# Reading a Minibinder Interface on an AraC-Family Regulator, Mutation by Mutation

A tryptophan close to the start of the target's chain is the landmark of this site: a broad aromatic surface on a helix, with greasy neighbors. The target is an AraC family transcriptional regulator from Burkholderiaceae, and the sequence shown may be one domain of it. Proteins of this family typically bind DNA and control genes.

Target: MPSGWLALAADARLGPSVQAVLQAPEKPWTVESLGDTSAMSRATYARHFRERAGMSVGAFVAQIRMMHACALLQDTQRGQAEIGQAVGYQSEAAFGKAFRAVLGTTPGRWRRAQRES

Starting minibinder: MDERERLRRELLRAIADLAEKAKKFFPPGFSSGPPSLFLKQMRDLFEYFRGDGDESEEELRNIIRFLEALSRIFSRYR

Modelled complex:
Amino acid sequence: MPSGWLALAADARLGPSVQAVLQAPEKPWTVESLGDTSAMSRATYARHFRERAGMSVGAFVAQIRMMHACALLQDTQRGQAEIGQAVGYQSEAAFGKAFRAVLGTTPGRWRRAQRES
Amino acid sequence: MDERERLRRELLRAIADLAEKAKKFFPPGFSSGPPSLFLKQMRDLFEYFRGDGDESEEELRNIIRFLEALSRIFSRYR
Repeated sequence: MPSGWLALAADARLGPSVQAVLQAPEKPWTVESLGDTSAMSRATYARHFRERAGMSVGAFVAQIRMMHACALLQDTQRGQAEIGQAVGYQSEAAFGKAFRAVLGTTPGRWRRAQRES
Repeated sequence: MDERERLRRELLRAIADLAEKAKKFFPPGFSSGPPSLFLKQMRDLFEYFRGDGDESEEELRNIIRFLEALSRIFSRYR
């Protein structure tokens, strides 16, 4: 199985930490806290995660946070600052930067495109 | 039908269900960039699991749980 989200999900040792991120993306996840959920040292967890996922823990968390943000943008009328805070960002600027990095557009443009499609 | 075959069928259904939900969040106006890549990944995964593979029952169950958790994201805030 090639590296990526499915290789990550198939891994029995990483599975609990992956599920934790999916269920509560807003929590301040660290390599240490996720390693604790998988009974691995911080160094072992970071290496194993990158080998299986093909990306850093931080990049993965950002991707999951953006999926939640898109659901909030489509299914609620919450403002961008509220959505950013709900998915774990300390400021609207940090959320906007991460959203653009992952989705290639701004939250406002993305929301408008949903209404026009 | 053995348990592994049953799990593979369940996995294919989970991919198809997720792909249908994702279409609502990633309309054609986003034909390039990360959203279109996600839908391509779902198609590639569907084709991968239509073929023979050697994933264990535990691995298949873990993948199904992951796909179901992703699918729940799209309905969580309704």

That landmark is Trp5. In the starting model, the binder's Phe38, Phe66 and Leu70 pack against it. Elsewhere the binder's Phe25 and Phe30 meet the target's Trp110, and its Arg78 pairs with the target's Asp75. Nobody has made or tested any of these binders; structures and binding outcomes alike are computed.

Each variant is compared with the parent sequence, the best design so far. A variant predicted to bind better becomes the new parent; otherwise the parent stays.

## L45F/E59F

Is L45F/E59F predicted to be deleterious to binding of the target? In the parent sequence, Leu45 on the binder's second helix packs on the target's Leu6, and Glu59 on the third helix packs on the target's Ala10.

Prediction: Yes, deleterious, by a large margin. Phe45 now touches the target's Met1, Pro2, Gly4 and Leu6, and Phe59 touches Met1 and Ala10. More contact does not bring better predicted binding here. Perhaps two bulky rings crowd this edge, but the mutations are not separated.

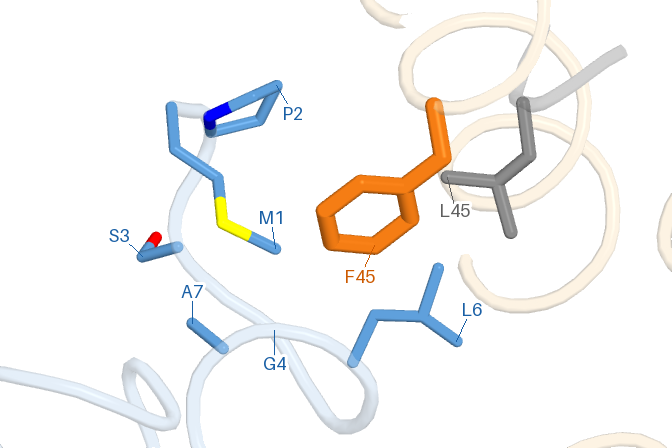
Close-up of L45F near the target's Met1, Pro2, Gly4 and Leu6, with the old side chain gray, the new one orange and the target's residues blue. Throughout, dashed lines are the polar contacts of just the one model drawn; the description keeps to bonds found in a majority of the models.

## F25W/R65G

Could you kindly advise me whether F25W/R65G weakens or strengthens the predicted grip of this binder on the target? Phe25, on the first helix, packs on the target's Cys70, Ala71, Gln74 and Trp110, and its backbone hydrogen-bonds to Gln114. Arg65, on the third helix, only grazes the target's Gln19.

Prediction: Weakens it, greatly. Trp25 keeps Cys70, Ala71 and the Gln114 bond, and adds Met67 and a hydrogen bond to Gln74, but leaves Trp110. Gly65 still only grazes Gln19. The loss may come from removing arginine's long, charged side chain as easily as from the tryptophan.

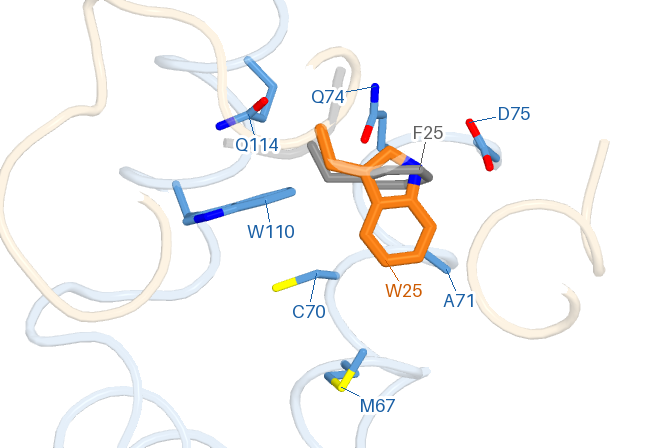
Close-up of F25W beside the target's Met67, Cys70, Ala71, Gln74, Trp110 and Gln114.

## E59A/R65A/I73V

Gain, loss or no change in predicted binding from E59A/R65A/I73V? All three sit on the binder's third helix. Glu59 packs on the target's Ala10, Arg65 grazes Gln19, and Ile73 packs on Met67 and His68.

Prediction: Loss, and a large one. Ala59 hardly reaches Ala10, Ala65 still grazes Gln19, and Val73 keeps His68 but drops Met67. Three smaller side chains probably cover less of the target, though their shares cannot be told apart.

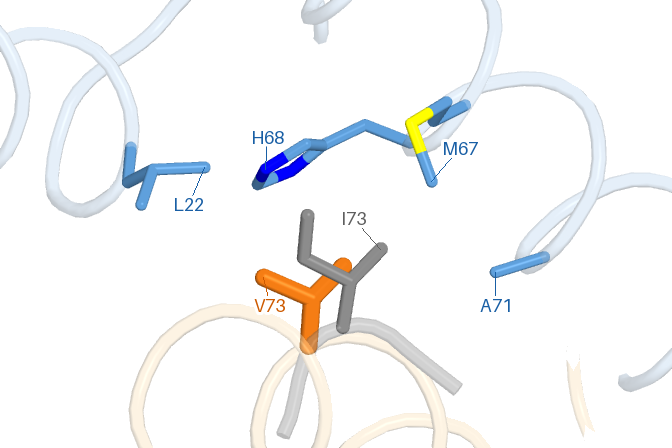
Close-up of I73V beside the target's Leu22, Met67, His68 and Ala71.

## F25R/R65G/Y77G

What is the net effect on predicted binding when the parent sequence is altered to give the F25R/R65G/Y77G variant? Phe25 holds the contacts described above, Arg65 again grazes Gln19, and Tyr77, near the binder's C-terminus, hydrogen-bonds to the target's His68 while packing on His68, Ala71 and Leu72.

Prediction: A large net loss in binding. Arg25 packs on Ala71 and Gln74, hydrogen-bonds to Gln74 and forms a salt bridge with Asp75, but the binder's Arg78 loses its own salt bridge there. Gly65 changes little in contact, and Gly77 keeps only faint ones. Losing two aromatic side chains likely costs more than the new charge pair returns.

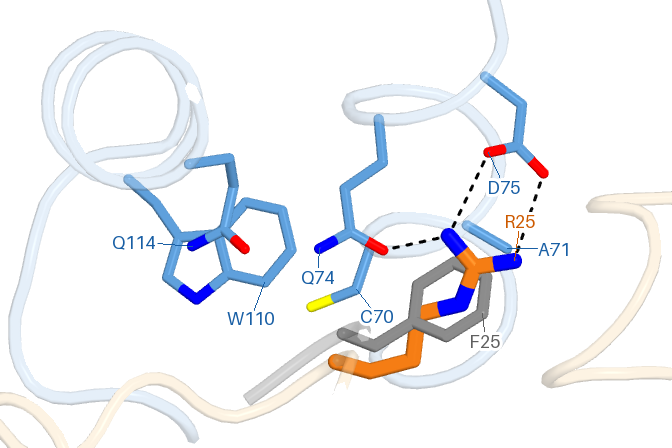
Close-up of F25R beside the target's Cys70, Ala71, Gln74, Asp75, Trp110 and Gln114.

## P27A/F30G/R78Q

I'd be much obliged if you could tell me whether P27A/F30G/R78Q improves the predicted affinity of this binder for the target. Pro27 and Phe30 lie in the loop after the first helix: the proline packs on the target's Gln114 and Ser117, the phenylalanine on Thr105, Trp110 and Ala113. Arg78 packs on and forms a salt bridge with Asp75.

Prediction: No, affinity drops. Ala27 and Gly30 have no lasting contact with the target, and Gln78 merely brushes Asp75. The likely reason is the combined loss of greasy surface and a positive charge.

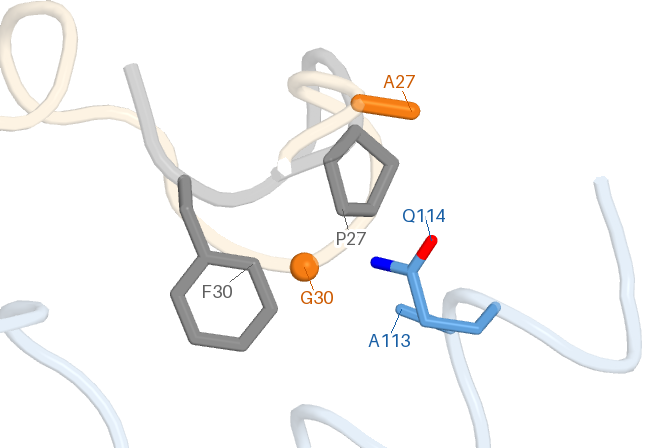
Close-up of P27A and F30G near the target's Ala113 and Gln114, with the old binder laid onto the new pose.

## K21R/D44N/L45I

Is K21R/D44N/L45I predicted to be deleterious to binding of the target? Lys21, on the first helix, and Asp44, on the second, make no steady contact with the target. Leu45 packs on its Leu6.

Prediction: No; it is advantageous. Ile45 packs on both Trp5 and Leu6, Asn44 comes near Leu6, and Arg21 stays clear of the target. Elsewhere, the binder's Lys24 gains a salt bridge with Asp75. Removing a negative charge close to greasy Leu6 may help, but the three mutations arrive together. This variant becomes the parent sequence.

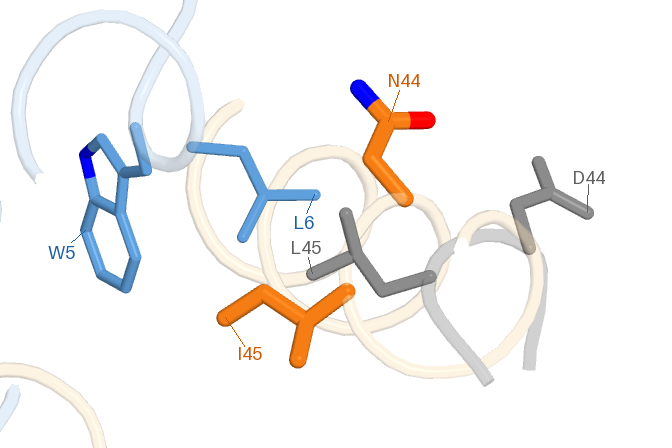
Close-up of D44N and L45I beside the target's Trp5 and Leu6.

## L70N/R78M

Could you kindly advise me whether L70N/R78M weakens or strengthens the predicted grip of this binder on the target? Leu70, on the third helix, packs on the target's Trp5 and Met67. Arg78 still has its salt bridge with Asp75.

Prediction: Weakens it, greatly. Asn70 only skims Trp5 and Leu22, and Met78 finds no steady partner. Polar asparagine probably suits this greasy pocket poorly, while methionine has no charge to offer Asp75; either could drive the loss.

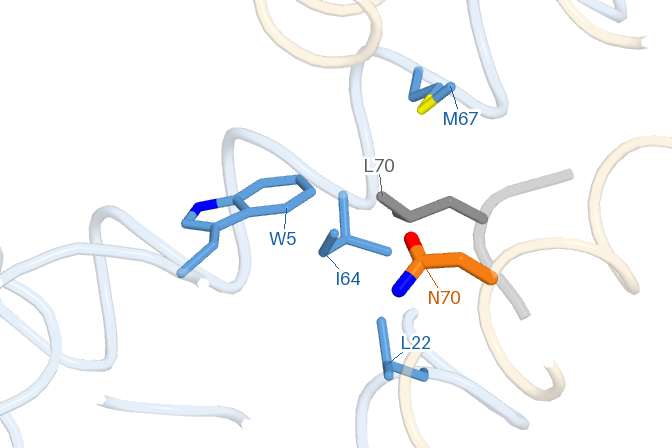
Close-up of L70N beside the target's Trp5, Leu22, Ile64 and Met67.

## N44Q/N62H

Gain, loss or no change in predicted binding from N44Q/N62H? Asn44 lies lightly near the target's Leu6. On the third helix, the side chain of Asn62 hydrogen-bonds to the backbone of Ala10, and the residue packs there too.

Prediction: No change, so the parent stays. Gln44 loses its slight contact. His62 gives up the hydrogen bond but packs on Ala10 and Ala12. That added contact may offset the missing bond.

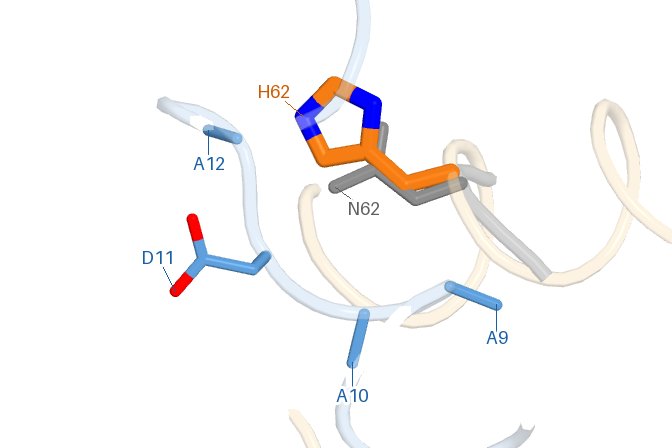
Close-up of N62H beside the target's Ala9, Ala10, Asp11 and Ala12.

## S36Q/I63K

What is the net effect on predicted binding when the parent sequence is altered to give the S36Q/I63K variant? Ser36, in the loop before the second helix, hydrogen-bonds through its side chain to the backbone of the target's Val102 and packs on Leu103. Ile63, on the third helix, packs on Ala9 and Ala10.

Prediction: A large net loss in binding. The model does not settle on a trustworthy docked arrangement, so there are no new contacts to interpret. Lysine's charge is probably unwelcome against two alanines, but the serine change may matter as well.

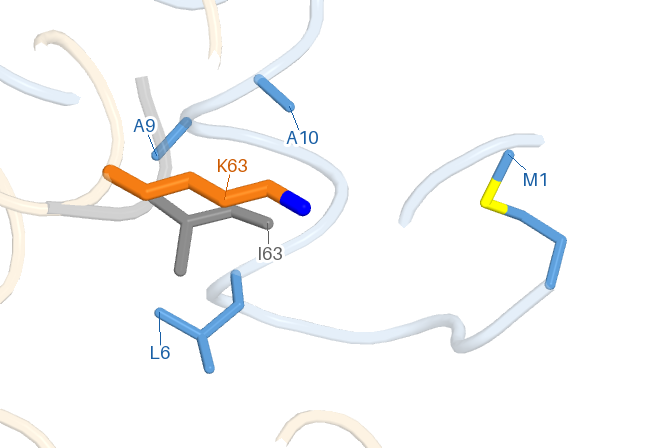
Close-up of I63K near the target's Met1, Leu6, Ala9 and Ala10.

## E59Q/N62I/A69G

I'd be much obliged if you could tell me whether E59Q/N62I/A69G improves the predicted affinity of this binder for the target. On the third helix, Glu59 packs on the target's Ala10, Asn62 packs on and hydrogen-bonds to that same residue, and Ala69 packs on Leu22.

Prediction: No, affinity drops sharply. Gln59 has no steady contact, Ile62 shifts to Ala12, and Gly69 just grazes Leu22. Isoleucine's side chain cannot hydrogen-bond, which may contribute, though no single mutation can be blamed.

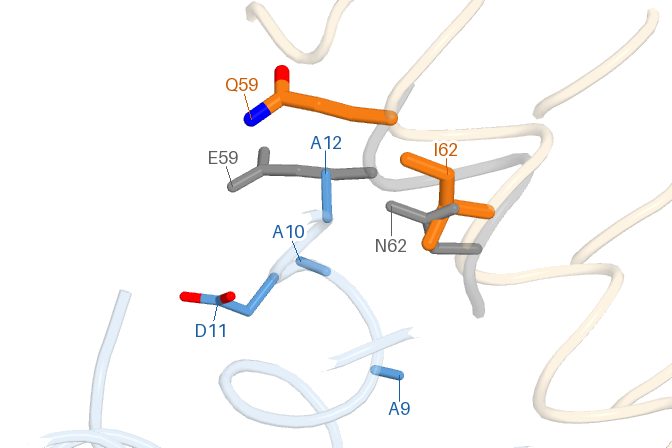
Close-up of E59Q and N62I near the target's Ala9, Ala10, Asp11 and Ala12.

## F25W/Q41N

Is F25W/Q41N predicted to be deleterious to binding of the target? Phe25 packs on the target's Cys70, Ala71, Gln74 and Trp110, with its backbone bonded to Gln114. Gln41, on the second helix, packs on Trp5 and hydrogen-bonds through its side chain to that residue's backbone.

Prediction: No; it is advantageous. Trp25 packs on Met67, Cys70, Ala71 and Trp110 and hydrogen-bonds to Gln74, while Asn41 keeps both of its interactions. Tryptophan's larger aromatic surface may help, and its earlier loss alongside R65G need not be its own fault. This variant becomes the parent sequence.

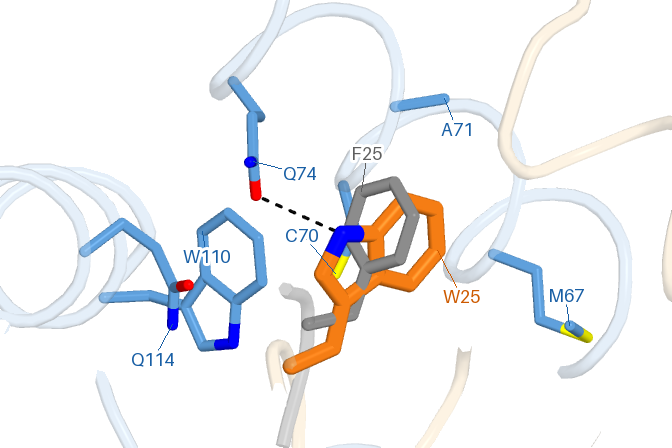
Close-up of F25W beside the target's Met67, Cys70, Ala71, Gln74, Trp110 and Gln114.

## N62R/A69L/I73V

Could you kindly advise me whether N62R/A69L/I73V weakens or strengthens the predicted grip of this binder on the target? Asn62 holds Ala10, Ala69 packs on Leu22, and Ile73 packs on Met67 and His68.

Prediction: Weakens it, greatly. Yet Arg62 keeps the hydrogen bond and adds Ala12, Leu69 reaches Gln19, Leu22 and Gln23, and Val73 keeps both partners. Contacts at the mutated positions do not explain the loss. Larger side chains may disturb the fit, since Trp25 and Ser36 lose their hydrogen bonds to the target.

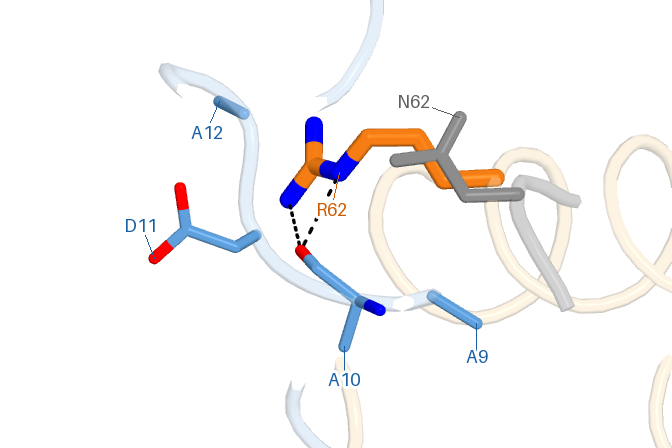
Close-up of N62R beside the target's Ala9, Ala10, Asp11 and Ala12.

## R65Y/I73E

Gain, loss or no change in predicted binding from R65Y/I73E? Arg65 now packs on the target's Gln19, and Ile73 on Met67 and His68.

Prediction: Loss, and a large one. Tyr65 still packs on Gln19, but Glu73 leaves Met67 and only skims Leu22 and His68. A negative charge is probably a poor match for this greasy patch, though R65Y is not cleared.

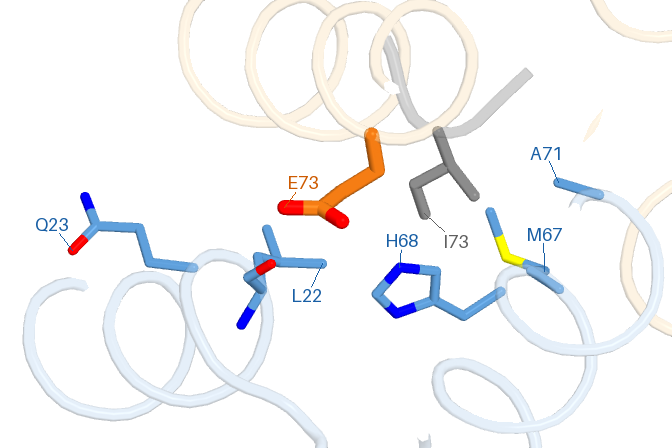
Close-up of I73E near the target's Leu22, Gln23, Met67, His68 and Ala71.

## M42F/I45L

What is the net effect on predicted binding when the parent sequence is altered to give the M42F/I45L variant? Both residues are on the second helix: Met42 packs on the target's Trp5, and Ile45 on Trp5 and Leu6.

Prediction: No net effect, and the parent stays. Phe42 and Leu45 keep the same partners. Each mutation trades one greasy side chain for another, which probably explains the tie.

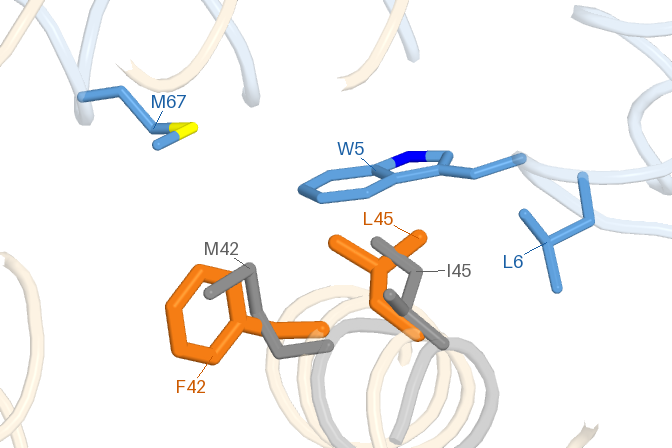
Close-up of M42F and I45L beside the target's Trp5, Leu6 and Met67.

## P35L/Y77F

I'd be much obliged if you could tell me whether P35L/Y77F improves the predicted affinity of this binder for the target. Pro35, in the loop before the second helix, has no steady contact. Tyr77 hydrogen-bonds to His68 and packs on His68, Ala71 and Leu72.

Prediction: No, affinity drops sharply. Leu35 gains Leu103, but Phe77 retains only Ala71. Phenylalanine lacks the hydroxyl group needed for the His68 bond, a likely part of the cost.

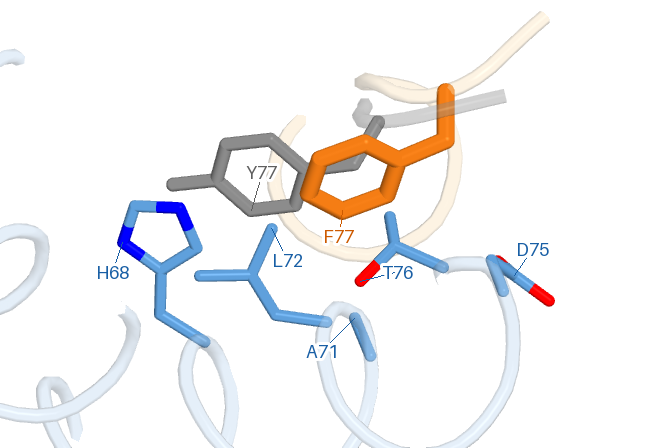
Close-up of Y77F near the target's His68, Ala71, Leu72, Asp75 and Thr76.

## P34F/L37S/N62R

Is P34F/L37S/N62R predicted to be deleterious to binding of the target? Pro34, in the same loop, has no steady contact; Leu37, at the second helix, packs on Met55; Asn62 holds Ala10.

Prediction: Yes, deleterious. Phe34 packs on Trp5, Gln63, Met67, Val102 and Leu103, with a backbone-to-backbone hydrogen bond to Val102. Arg62 keeps its bond and adds Ala12, but Ser37 touches nothing steadily. The bulky ring may displace its neighbors: Ser36 loses its bond to Val102.

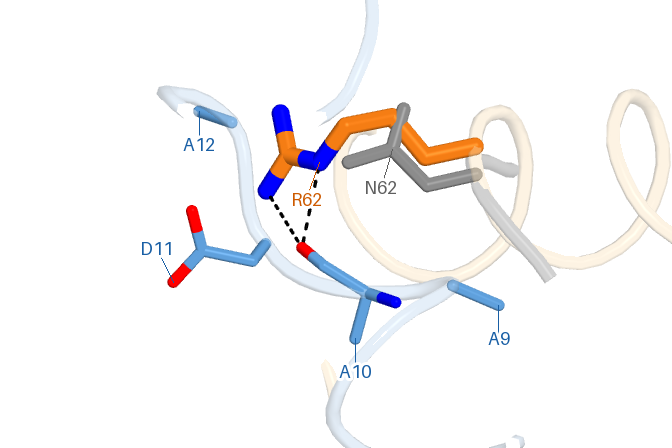
Close-up of N62R beside the target's Ala9, Ala10, Asp11 and Ala12.

## G29S/P34F/D52T

Could you kindly advise me whether G29S/P34F/D52T weakens or strengthens the predicted grip of this binder on the target? Gly29, Pro34 and Asp52, all in loops, have no steady contact with it.

Prediction: Weakens it, greatly. Phe34 again packs on Trp5, Gln63, Met67 and Val102 and bonds to Val102's backbone; Ser29 and Thr52 remain without contacts. As before, Ser36 loses its bond, so the large ring may be crowding out useful neighbors.

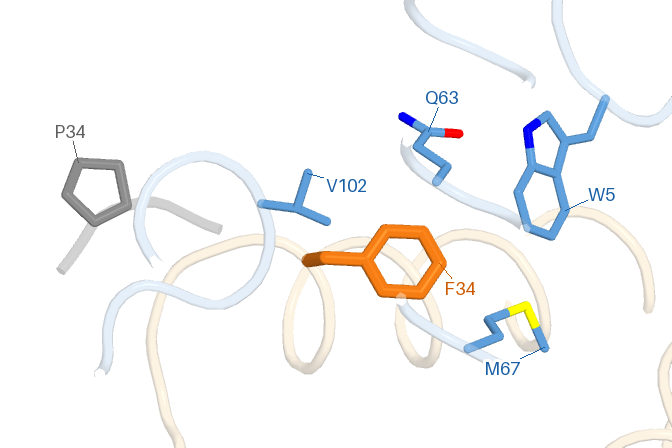
Close-up of P34F beside the target's Trp5, Gln63, Met67 and Val102, with the old binder laid onto the new pose.

## K24Q/Y77F

Gain, loss or no change in predicted binding from K24Q/Y77F? Lys24, on the first helix, grazes the target's Gln114, while Tyr77 holds His68, Ala71 and Leu72.

Prediction: Loss, and a large one. Gln24 grazes Gln74 and Gln114. Phe77 packs on Cys70, Ala71, Gln74 and Asp75, without His68. The missing hydroxyl is again a plausible cause, but lysine's charge goes too.

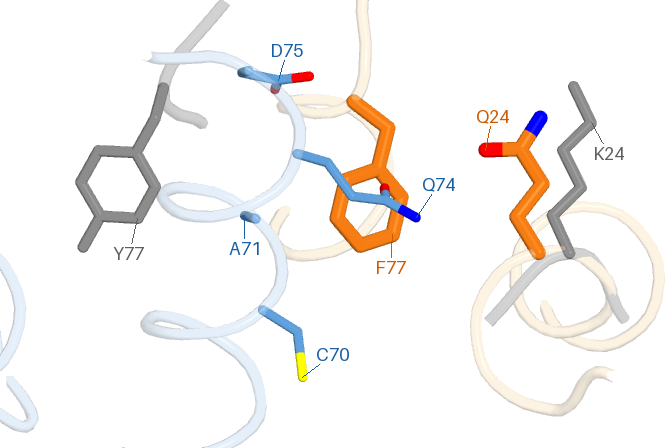
Close-up of K24Q and Y77F near the target's Cys70, Ala71, Gln74 and Asp75, with the old binder laid onto the new pose.

## F38L/E68R

What is the net effect on predicted binding when the parent sequence is altered to give the F38L/E68R variant? Phe38, on the second helix, packs on the target's Trp5, Gln63, Met67, Val102 and Leu103. Glu68, on the third, touches nothing steadily.

Prediction: No net effect, and the parent stays. Leu38 keeps only Met67 and Leu103, and Arg68 remains without contacts. New contacts from the binder's Ser36 and Leu37 to Leu103 and Val102 may compensate for the smaller side chain.

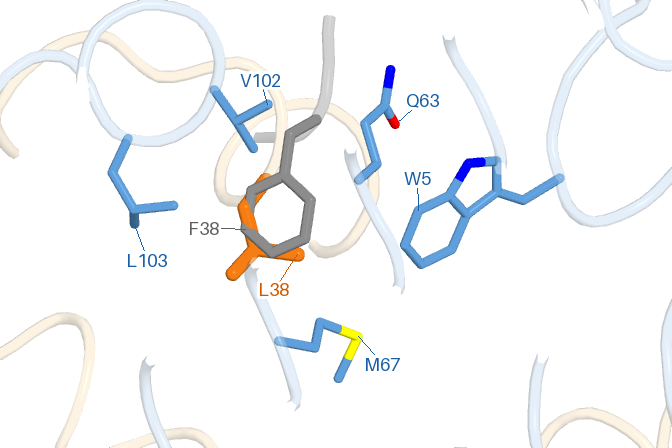
Close-up of F38L beside the target's Trp5, Gln63, Met67, Val102 and Leu103.

## The best design

The best design is the F25W/Q41N variant, which also carries K21R/D44N/L45I. Its predicted binding is far better than that of the starting minibinder, and its modelled interface is confident.

Final minibinder: MDERERLRRELLRAIADLAERAKKWFPPGFSSGPPSLFLKNMRNIFEYFRGDGDESEEELRNIIRFLEALSRIFSRYR

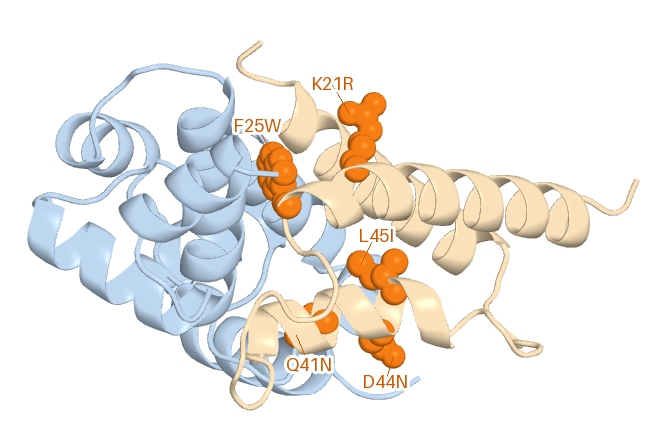
The whole final complex, with the target pale blue, the binder pale orange and the side chains that differ from the start shown as orange spheres.

## What this target wants from a binder

Around Trp5, Leu6 and Met67, the predictions favor greasy side chains at binder positions 38, 42, 45 and 70. Isoleucine or leucine looks acceptable at 45, and leucine may serve at 38; asparagine at 70 appears in a large loss. Position 73 seems to want isoleucine, since both valine and glutamate appear only in losing combinations.

Against Cys70, Ala71 and Trp110, a large aromatic residue at 25 is favored, with tryptophan in the best design. Tyrosine at 77 looks valuable for both its ring and its hydroxyl: glycine and phenylalanine there always accompany large losses. Arginine at 78 suits Asp75, and neutral replacements appear only in weaker variants.

Along the third helix, Glu59, Arg65 and Ala69 are best left alone, although every test of them includes other mutations. Asn62 tolerates histidine in one pairing, so its hydrogen bond to Ala10 is not clearly essential. Ser36 is worth protecting for its bond to Val102, and phenylalanine at 34 is worth avoiding, as it twice coincides with that bond's loss. The broader lesson is that added contacts do not guarantee better predicted binding; they must fit alongside those already there.